The target is a Rieske domain-containing protein from Alphaproteobacteria.

Target sequence: MAGEWHLVAETDDIEEEDVIGVNVEGTAIAVYNVSGEFYATENICTHAFAFLSEGIVIDDIIECPVHQGRFHIPSGKPKGAPVSVALDTYATKVEDGKVYVRIDGGE

Starting antibody Fv, with VH and VL each numbered sequentially: VH: QVQLVQSGAEVKKPGASVKVSCKASGYTFGDYPIHWVRQAPGQGLEWMGYILPKQGIRKYNEKFKGKATMTSDTSASTAYMELSSLRSDDTAVYYCARQKGYEFVLDYWGQGTTVTVSS VL: DIVMTQSPSTLSASVGDRVTITCKASQSIDNDLAWYQQKPGKAPKLLISDTSTLESGVPSRFSGSGSGTEFTLTISSLQPDDFATYFCQQGYDQLLTFGQGTKLEIK

A model of the two together, with the target as the first chain:
Amino acid sequence: MAGEWHLVAETDDIEEEDVIGVNVEGTAIAVYNVSGEFYATENICTHAFAFLSEGIVIDDIIECPVHQGRFHIPSGKPKGAPVSVALDTYATKVEDGKVYVRIDGGE
Amino acid sequence: QVQLVQSGAEVKKPGASVKVSCKASGYTFGDYPIHWVRQAPGQGLEWMGYILPKQGIRKYNEKFKGKATMTSDTSASTAYMELSSLRSDDTAVYYCARQKGYEFVLDYWGQGTTVTVSS
Amino acid sequence: DIVMTQSPSTLSASVGDRVTITCKASQSIDNDLAWYQQKPGKAPKLLISDTSTLESGVPSRFSGSGSGTEFTLTISSLQPDDFATYFCQQGYDQLLTFGQGTKLEIK
């Protein structure tokens, strides 16, 4: 089944260098505003059961609130210890001031 | 004292469904994920997924997507797992278990619910 | 999936023996390894988390060691209560997988 686009926010709901957590049909998704561009990753840190949306965005990096693991937001790549497993990322688009995410299995 | 008490054994025919319950006590139910693990007769342990009751967040082992549905009722401190379209190879003991804080390990387990599927 | 392989599958030992059970991961899982004990007709019981951290109430004759891909559970002086099946479990990638089990039998 091909994934559908899910409306998750308006662009004004997420300030620059900030993140929100959303639940898309039971899947925890983090949605970021990085200099006016919107990205999405899984919201649970790969190192510990913690929500990235409760962490800190600095430039294009998200820092987990529990063990301060850091990830590159656009790619999901880990940026050193304690994290070593990448985040899943999801496609995003912005239409008419609305942010959409597609969660169709991360191909 | 943390305790997970599961519903009783079930005998089902192929094609039926079953809903197993897991009632938690001794802690704040919504603060920890509840995992489901199965053990077929004479076999090892197989992880099925988890639910975080407060947020309704679920993660399934891909093998069980479409087979298992995890839900919860926070007001009753109870997690549920429904298995659909049962087949004889769904015969197993099904455990619920609580996640230990931030770690992906299971510190308290229910007693298990035996589901037998036979024609 | 990360495959966990235990050895041996069955181990026969006498009360007072020192026994060692090995668990091997198909890739590095750092220290995200747990050990469980299961007696017939009972649920598994968590013994050790994070490779070597003994859970409350677990006798000090149990110990865990290892890192990366190879881990051991050791019982320093086997007691009658220790005859059971033992499982290792990784939690590294949020997708829990268990070893196939080691049955510890009385000789």

Every structure and binding change here is computed rather than measured, reflecting how a structure prediction model rates each variant's interface.

What happens when VH Q55L and VL Y92Q are made together? In CDR-H2, VH Gln55 rests against the target's Phe51 and makes a backbone hydrogen bond to its Asn23. In CDR-L3, VL Tyr92 hydrogen-bonds to the target's Ser84 and leans on Val85.

The calculation favors this design, and it becomes the parent sequence. VH Leu55 keeps both contacts, while VL Gln92 keeps only Val85. Nearby, VL Asp32 gains a hydrogen bond to the target's His47, and VL Asp93 pairs backbones with Thr46, though it also approaches the like-charged Glu42. Leucine may suit the aromatic Phe51 better, or the VL loop may settle more comfortably, but the two effects cannot be separated.

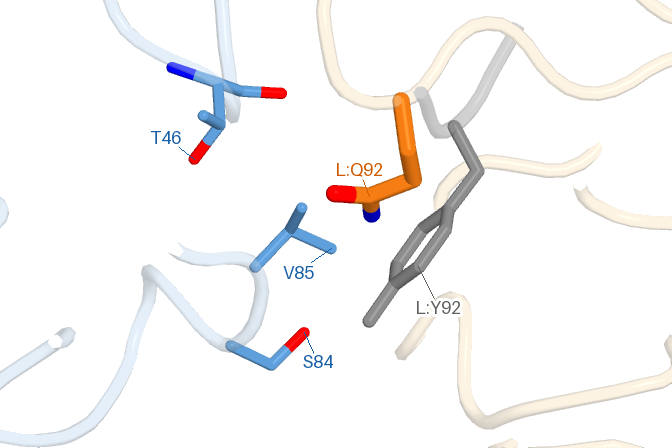
VL Y92Q is shown with the old side chain in gray, the new one in orange, and target residues Thr46, Ser84 and Val85 in blue. In every panel, a dashed line is a polar contact in that particular model; the description keeps to bonds found in a majority of the models.

How does CDR-H3 respond to VH Y102N? The tyrosine shares a backbone hydrogen bond with the target's Phe49 and lies against Val66.

The edit is predicted to be tolerated, with no clear gain, so the parent sequence stays. VH Asn102 loses Val66 but keeps the backbone bond and adds another hydrogen bond to the Phe49 backbone. The polar contact may make up for the lost packing.

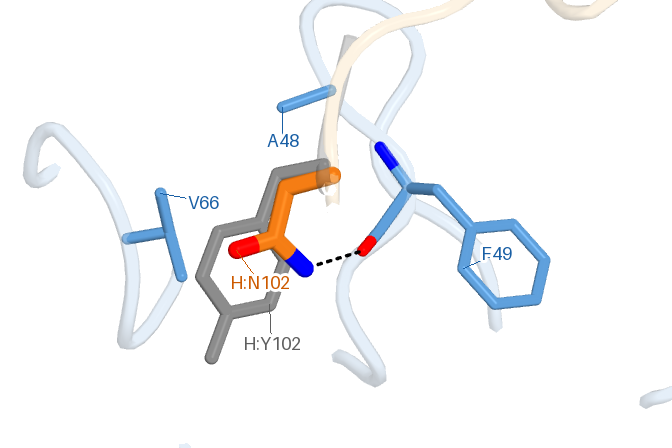
VH Y102N is shown beside target residues Ala48, Phe49 and Val66.

What does adding a charged side chain through VL G91E do? This CDR-L3 glycine has no consistent contact with the target.

Predicted affinity is higher, and the edit is carried forward. VL Glu91 only grazes the target's His47, but its surroundings change. VH Lys59 forms salt bridges with the target's Glu42 and Asp88, and VH Phe104 reaches His47. VL Asp93 gives up Thr46 and moves away from Glu42. The benefit therefore seems indirect, arising from a shifted pose with better charge pairing.

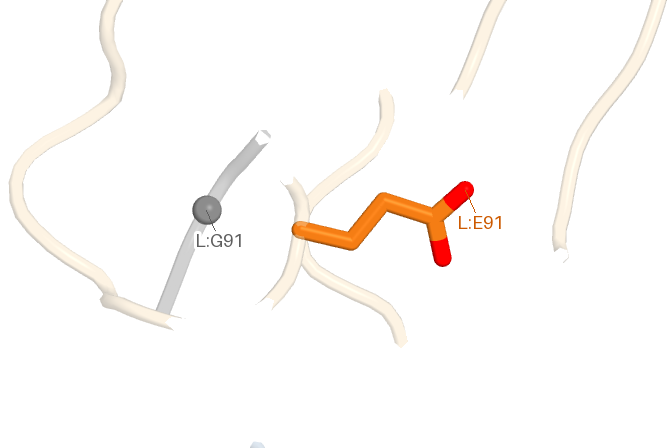
VL G91E is shown with the old binder laid onto the new pose and no target residue near enough to draw.

What comes of pairing VH F104I with VL Q92Y? VH Phe104, in CDR-H3, sits against the target's His47, Ala48 and Phe49. VL Gln92 now only skims Thr46, His47 and the stretch from Pro82 to Ser84.

The pair is predicted to be severely damaging and is dropped. The model cannot place the antibody reliably, so there are no new contacts to read. Losing a central aromatic ring is a plausible cause, although the restored tyrosine may contribute.

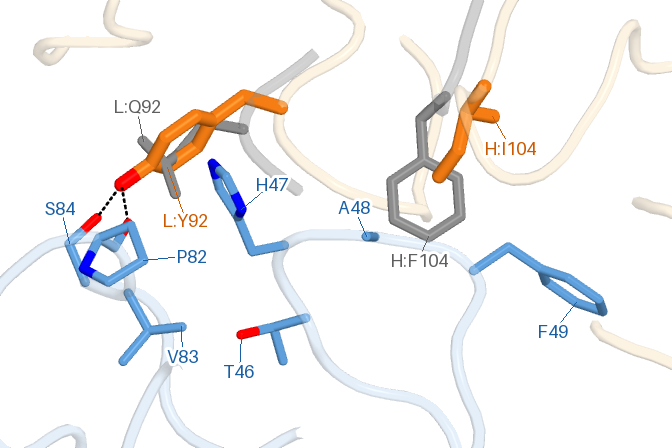
VH F104I and VL Q92Y are shown with target residues Thr46 to Phe49 and Pro82 to Ser84.

How do VH R58I and VL Q94N fare together? VH Arg58 makes a backbone-to-backbone hydrogen bond with the target's Gly26. VL Gln94 makes one with Thr46 and also hydrogen-bonds to Glu42.

This design underperforms in silico and is set aside. VH Ile58 retains its backbone bond, whereas VL Asn94 loses both bonds and merely brushes the target's Glu42 and Ile44 to Thr46. Asparagine is one carbon shorter than glutamine and may lack the reach, though a cost from removing the arginine cannot be excluded.

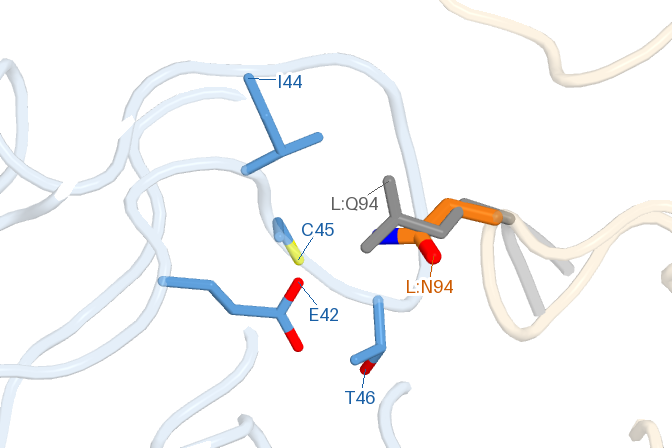
VL Q94N is shown near target residues Glu42, Ile44, Cys45 and Thr46.

What about VL Q94L on its own? It puts a hydrophobic side chain in place of the glutamine that bonds to the target's Glu42 and Thr46.

The result is expected to be a weaker binder, so glutamine stays. VL Leu94 keeps the Thr46 backbone bond and meets Ile44, while VH Phe104 picks up a contact with Thr46. The Glu42 bond is gone, however, which suggests that extra packing does not replace a polar tip here.

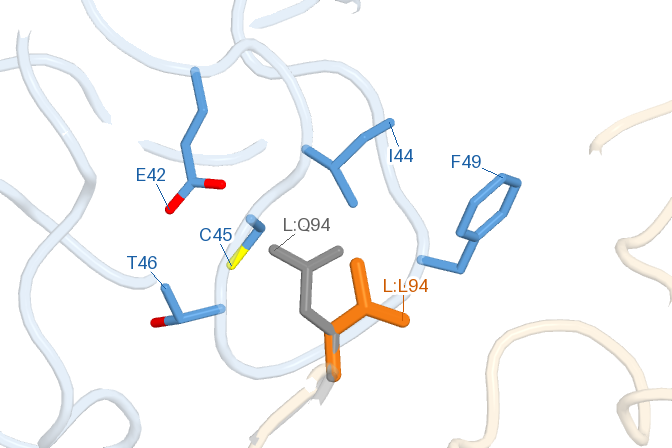
VL Q94L is shown with target residues Glu42, Ile44, Cys45, Thr46 and Phe49.

Does shortening a side chain with VL Q92S make a difference? The parent's glutamine lies at the fringe of the target's Thr46, His47 and Pro82 to Ser84.

Predicted affinity is essentially unchanged, and the edit is not kept. VL Ser92 forms a hydrogen bond to the target's Ser84. Such a bond may be worth little more than the bonds to water that it replaces.

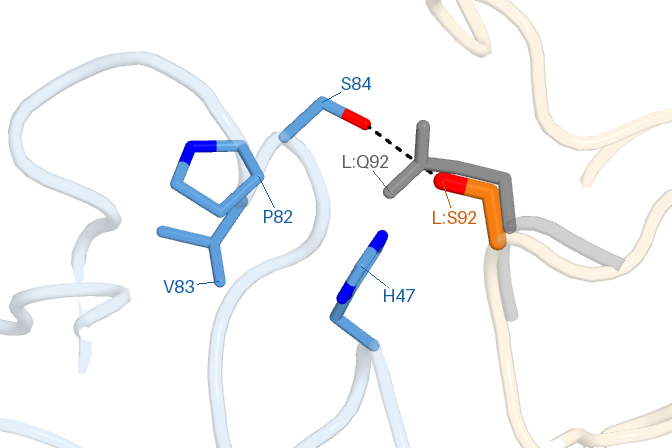
VL Q92S is shown beside target residues His47, Pro82, Val83 and Ser84.

How does a larger ring behave in VH F104W? The phenylalanine contacts the target's His47, Ala48 and Phe49.

The edit is predicted to be advantageous and joins the parent sequence. VH Trp104 keeps those contacts, extends to Ile44, and hydrogen-bonds to the backbone of Thr46 and His47. Elsewhere, VH Leu52 gains contact with the target's Phe51 as VH Tyr50 leaves Phe49. Tryptophan offers a broad face and a ring NH, which probably suit a loop that exposes both hydrophobic side chains and backbone carbonyls.

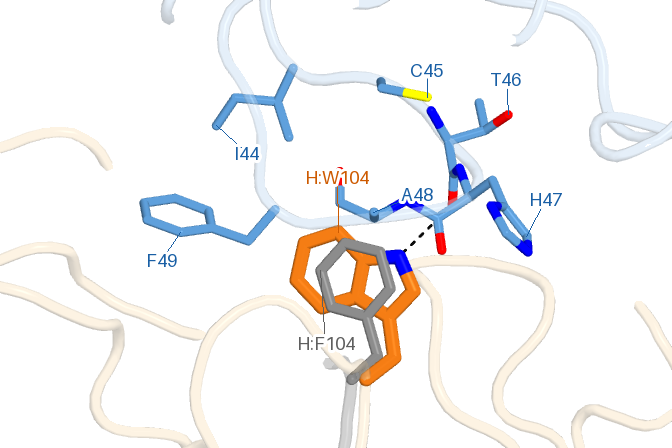
VH F104W is shown against target residues Ile44 through Phe49.

What follows from reversing a charge with VL D93K? The aspartate rests on the target's Val85, not far from the acidic Glu42 and Asp88.

The calculation disfavors the edit, and it is discarded. VL Lys93 keeps Val85, bonds to the Ala86 backbone, and forms salt bridges with Glu42 and Asp88. However, VH Lys59 loses its bridges to that same pair. VH Ile57 also trades the target's Phe51 for Asn23, and VL Gln94 meets Ile44. The new lysine appears to displace an existing partner, so its attractive contacts may add little.

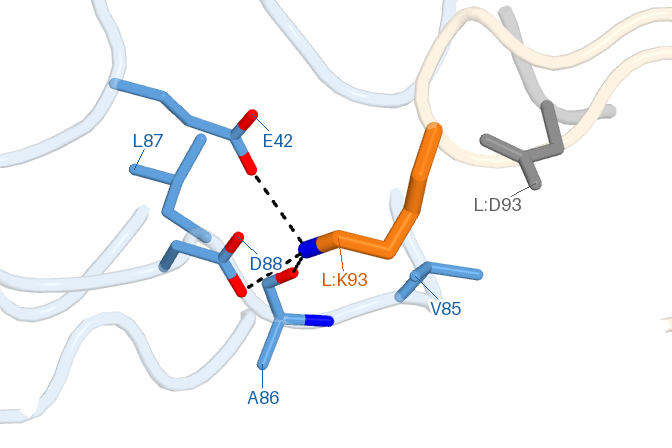
VL D93K is shown with the old binder laid onto the new pose, near target residues Glu42 and Val85 to Asp88.

And if that charge is simply neutralized with VL D93N? Asparagine has nearly the shape of the aspartate that sits on the target's Val85.

Predicted affinity is much lower, so aspartate remains. VL Asn93 makes only glancing contact with Thr46 and Val85, and neighboring VL Gln94 loses its backbone bond to Thr46. Since both replacements fare poorly, aspartate may help position this loop, though the contacts do not fully explain so large a drop.

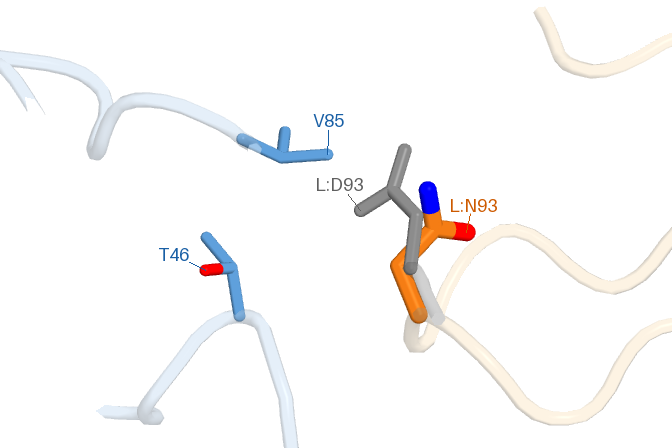
VL D93N is shown with target residues Thr46 and Val85.

What is the effect of combining VH L55W and VH Q99V? VH Leu55 touches the target's Phe51 and has a backbone bond to Asn23, while VH Gln99 in CDR-H3 just reaches Phe49.

The design performs about like its parent in silico, and neither edit is adopted. VH Trp55 keeps the leucine's contacts and adds Phe49, while VH Val99 has no lasting target contact. New hydrogen bonds join VH Glu103 to the target's His67 and VL Gln92 to the Ser84 backbone. VH Ile57 gains Asn23, but both it and VH Leu52 lose Phe51, so the gains and losses may cancel.

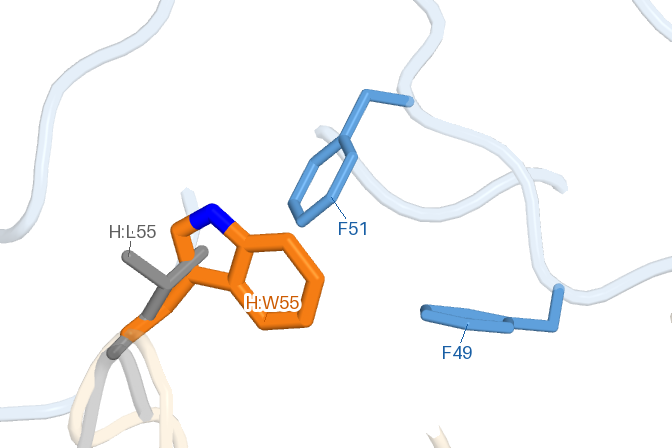
VH L55W is shown beside target residues Phe49 and Phe51.

How does an aromatic ring fare in CDR-H2 with VH I57Y? The isoleucine nestles against the target's Ala28 and Phe51.

This design is expected to bind more weakly and is not retained. VH Tyr57 keeps both partners and adds Asn23, so the contacts alone do not explain the loss. A compact, branched side chain may simply fit this spot better.

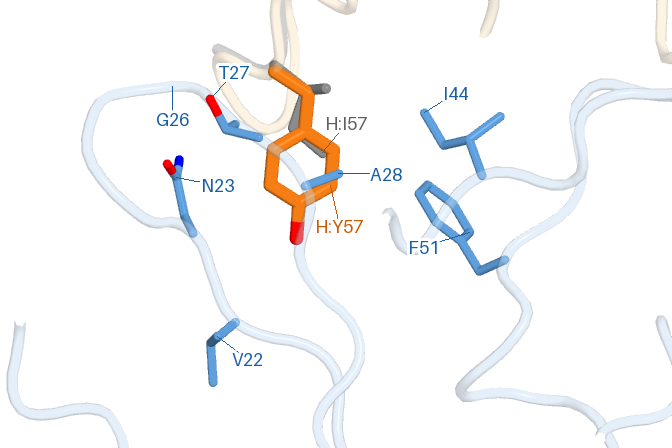
VH I57Y is shown among target residues including Asn23, Gly26, Ala28, Ile44 and Phe51.

What do two conservative edits, VH Y50F and VH L52I, bring? VH Tyr50 lightly touches the target's Ile44, and VH Leu52 lies against Phe49 and Phe51.

The pair outperforms the parent sequence in silico, and both edits are kept. VH Phe50 now packs against Ile44, while VH Ile52 holds Phe49 but releases Phe51. VL Gln94 gains hydrogen bonds to the target's backbone at Ile44 and Cys45, and VL Gln27 gains one to Ser84. Removing the hydroxyl may let the ring settle onto a hydrophobic surface, though neither edit is tested alone.

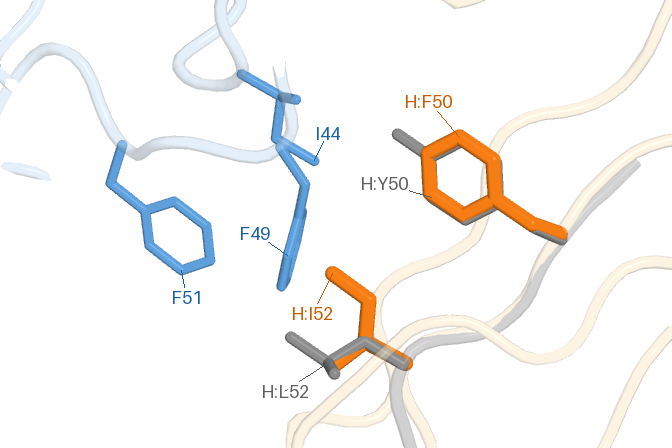
VH Y50F and VH L52I are shown with target residues Ile44, Phe49 and Phe51.

What changes when VH Y102L swaps a ring for an aliphatic side chain? The tyrosine still contacts the target's Val66 and pairs backbones with Phe49.

The swap is predicted to be neutral, leaving the parent sequence as it is. VH Leu102 preserves both interactions and also presses against Phe49. With tyrosine, asparagine and leucine all tolerated, the shared backbone bond probably matters more than the side chain.

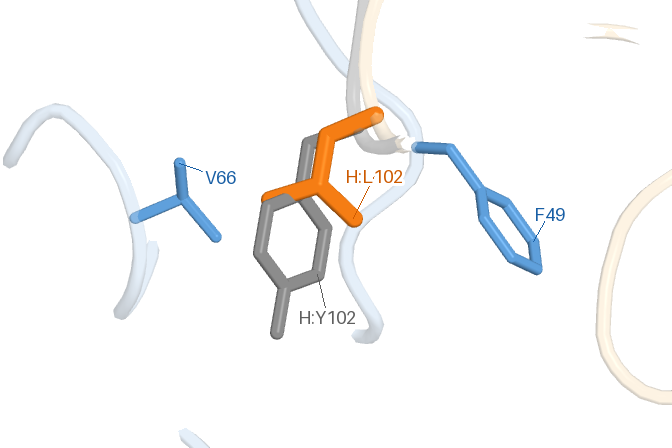
VH Y102L is shown next to target residues Phe49 and Val66.

What if a positive charge moves along CDR-H2 through VH G56R and VH K59N? VH Gly56 brushes the target's Asn23 and Gly26, and VH Lys59 forms salt bridges with Glu42 and Asp88.

The calculation disfavors this design, and both edits are dropped. VH Arg56 engages the target no more than glycine does, VH Asn59 finds no stable partner, and VL Gln94 loses its packing against Thr46. The missing salt bridges are the likeliest cause, although replacing a flexible glycine could also strain the loop.

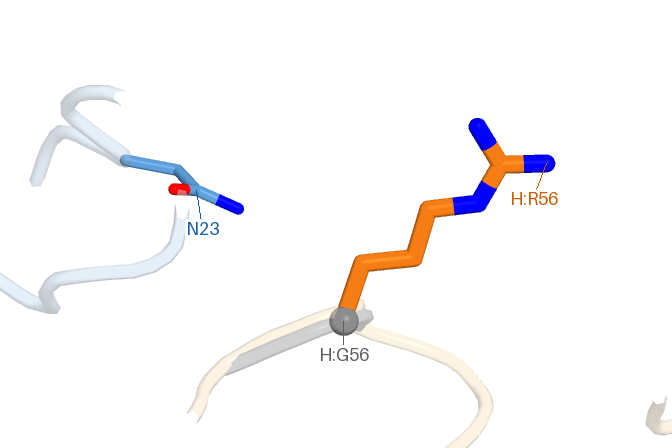
VH G56R is shown near target residue Asn23.

How does CDR-L3 take VL Q92Y together with VL Q94V? VL Gln92 now hydrogen-bonds to the target's Ser84 and the Pro82 backbone. VL Gln94 bonds to the backbone of Ile44, Cys45 and Thr46, and also rests on Thr46.

This design is expected to be a far weaker binder and is rejected. VL Tyr92 still bonds to Pro82 and Ser84 and packs against His47 and Ser84. VL Val94 keeps its Thr46 contacts but loses the bonds to Ile44 and Cys45, and VH Lys59 loses Asp88. Those losses fit the earlier signs that VL Gln94 matters, but the tyrosine may share responsibility.

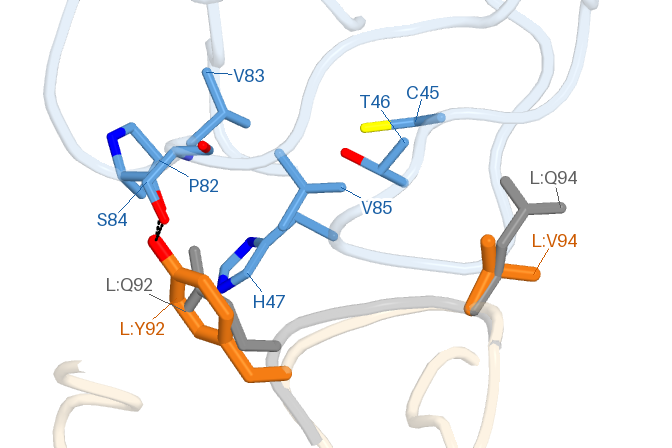
VL Q92Y and VL Q94V are shown with target residues Cys45 to His47 and Pro82 to Val85.

The best design overall carries VH Y50F, L52I, Q55L and F104W, with VL G91E and Y92Q. Its predicted affinity is far higher than that of the starting antibody, and its interface is modelled with confidence.

Final sequence: VH: QVQLVQSGAEVKKPGASVKVSCKASGYTFGDYPIHWVRQAPGQGLEWMGFIIPKLGIRKYNEKFKGKATMTSDTSASTAYMELSSLRSDDTAVYYCARQKGYEWVLDYWGQGTTVTVSS VL: DIVMTQSPSTLSASVGDRVTITCKASQSIDNDLAWYQQKPGKAPKLLISDTSTLESGVPSRFSGSGSGTEFTLTISSLQPDDFATYFCQQEQDQLLTFGQGTKLEIK

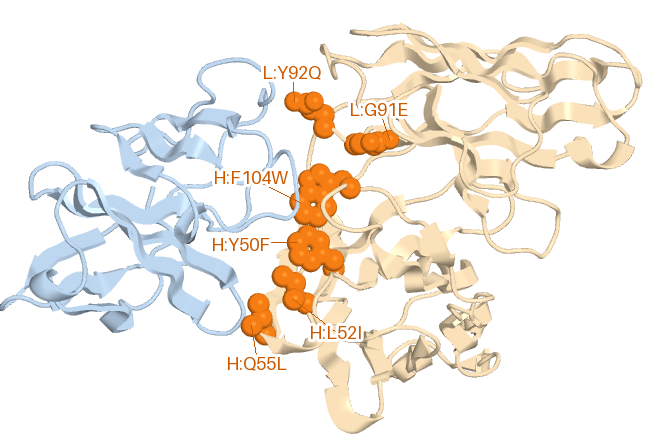
The whole final complex is shown with the target in pale blue, the binder in pale orange, and side chains that differ from the start as orange spheres.

The predictions favor a binder that grips the target's loop from Ile44 to Phe51 with both hydrophobic packing and hydrogen bonds to its backbone. Tryptophan at VH 104 supplies both. Around it, the favored set is phenylalanine at VH 50 and aliphatic side chains at VH 52, 55 and 57, covering the target's Ile44, Phe49, Phe51 and Ala28. VH 102 accepts varied side chains, all of which keep the backbone bond to Phe49.

On the polar side, the calculation prefers lysine at VH 59 facing the target's Glu42 and Asp88, glutamine's long polar reach at VL 94, and acidic residues at VL 91 and 93, whose roles seem indirect. Glutamine or serine serves at VL 92. The predictions argue against tyrosine at VH 57, lysine or asparagine at VL 93, and shorter or hydrophobic side chains at VL 94. Isoleucine at VH 104 and tyrosine at VL 92 also look risky, although that evidence comes only from paired edits.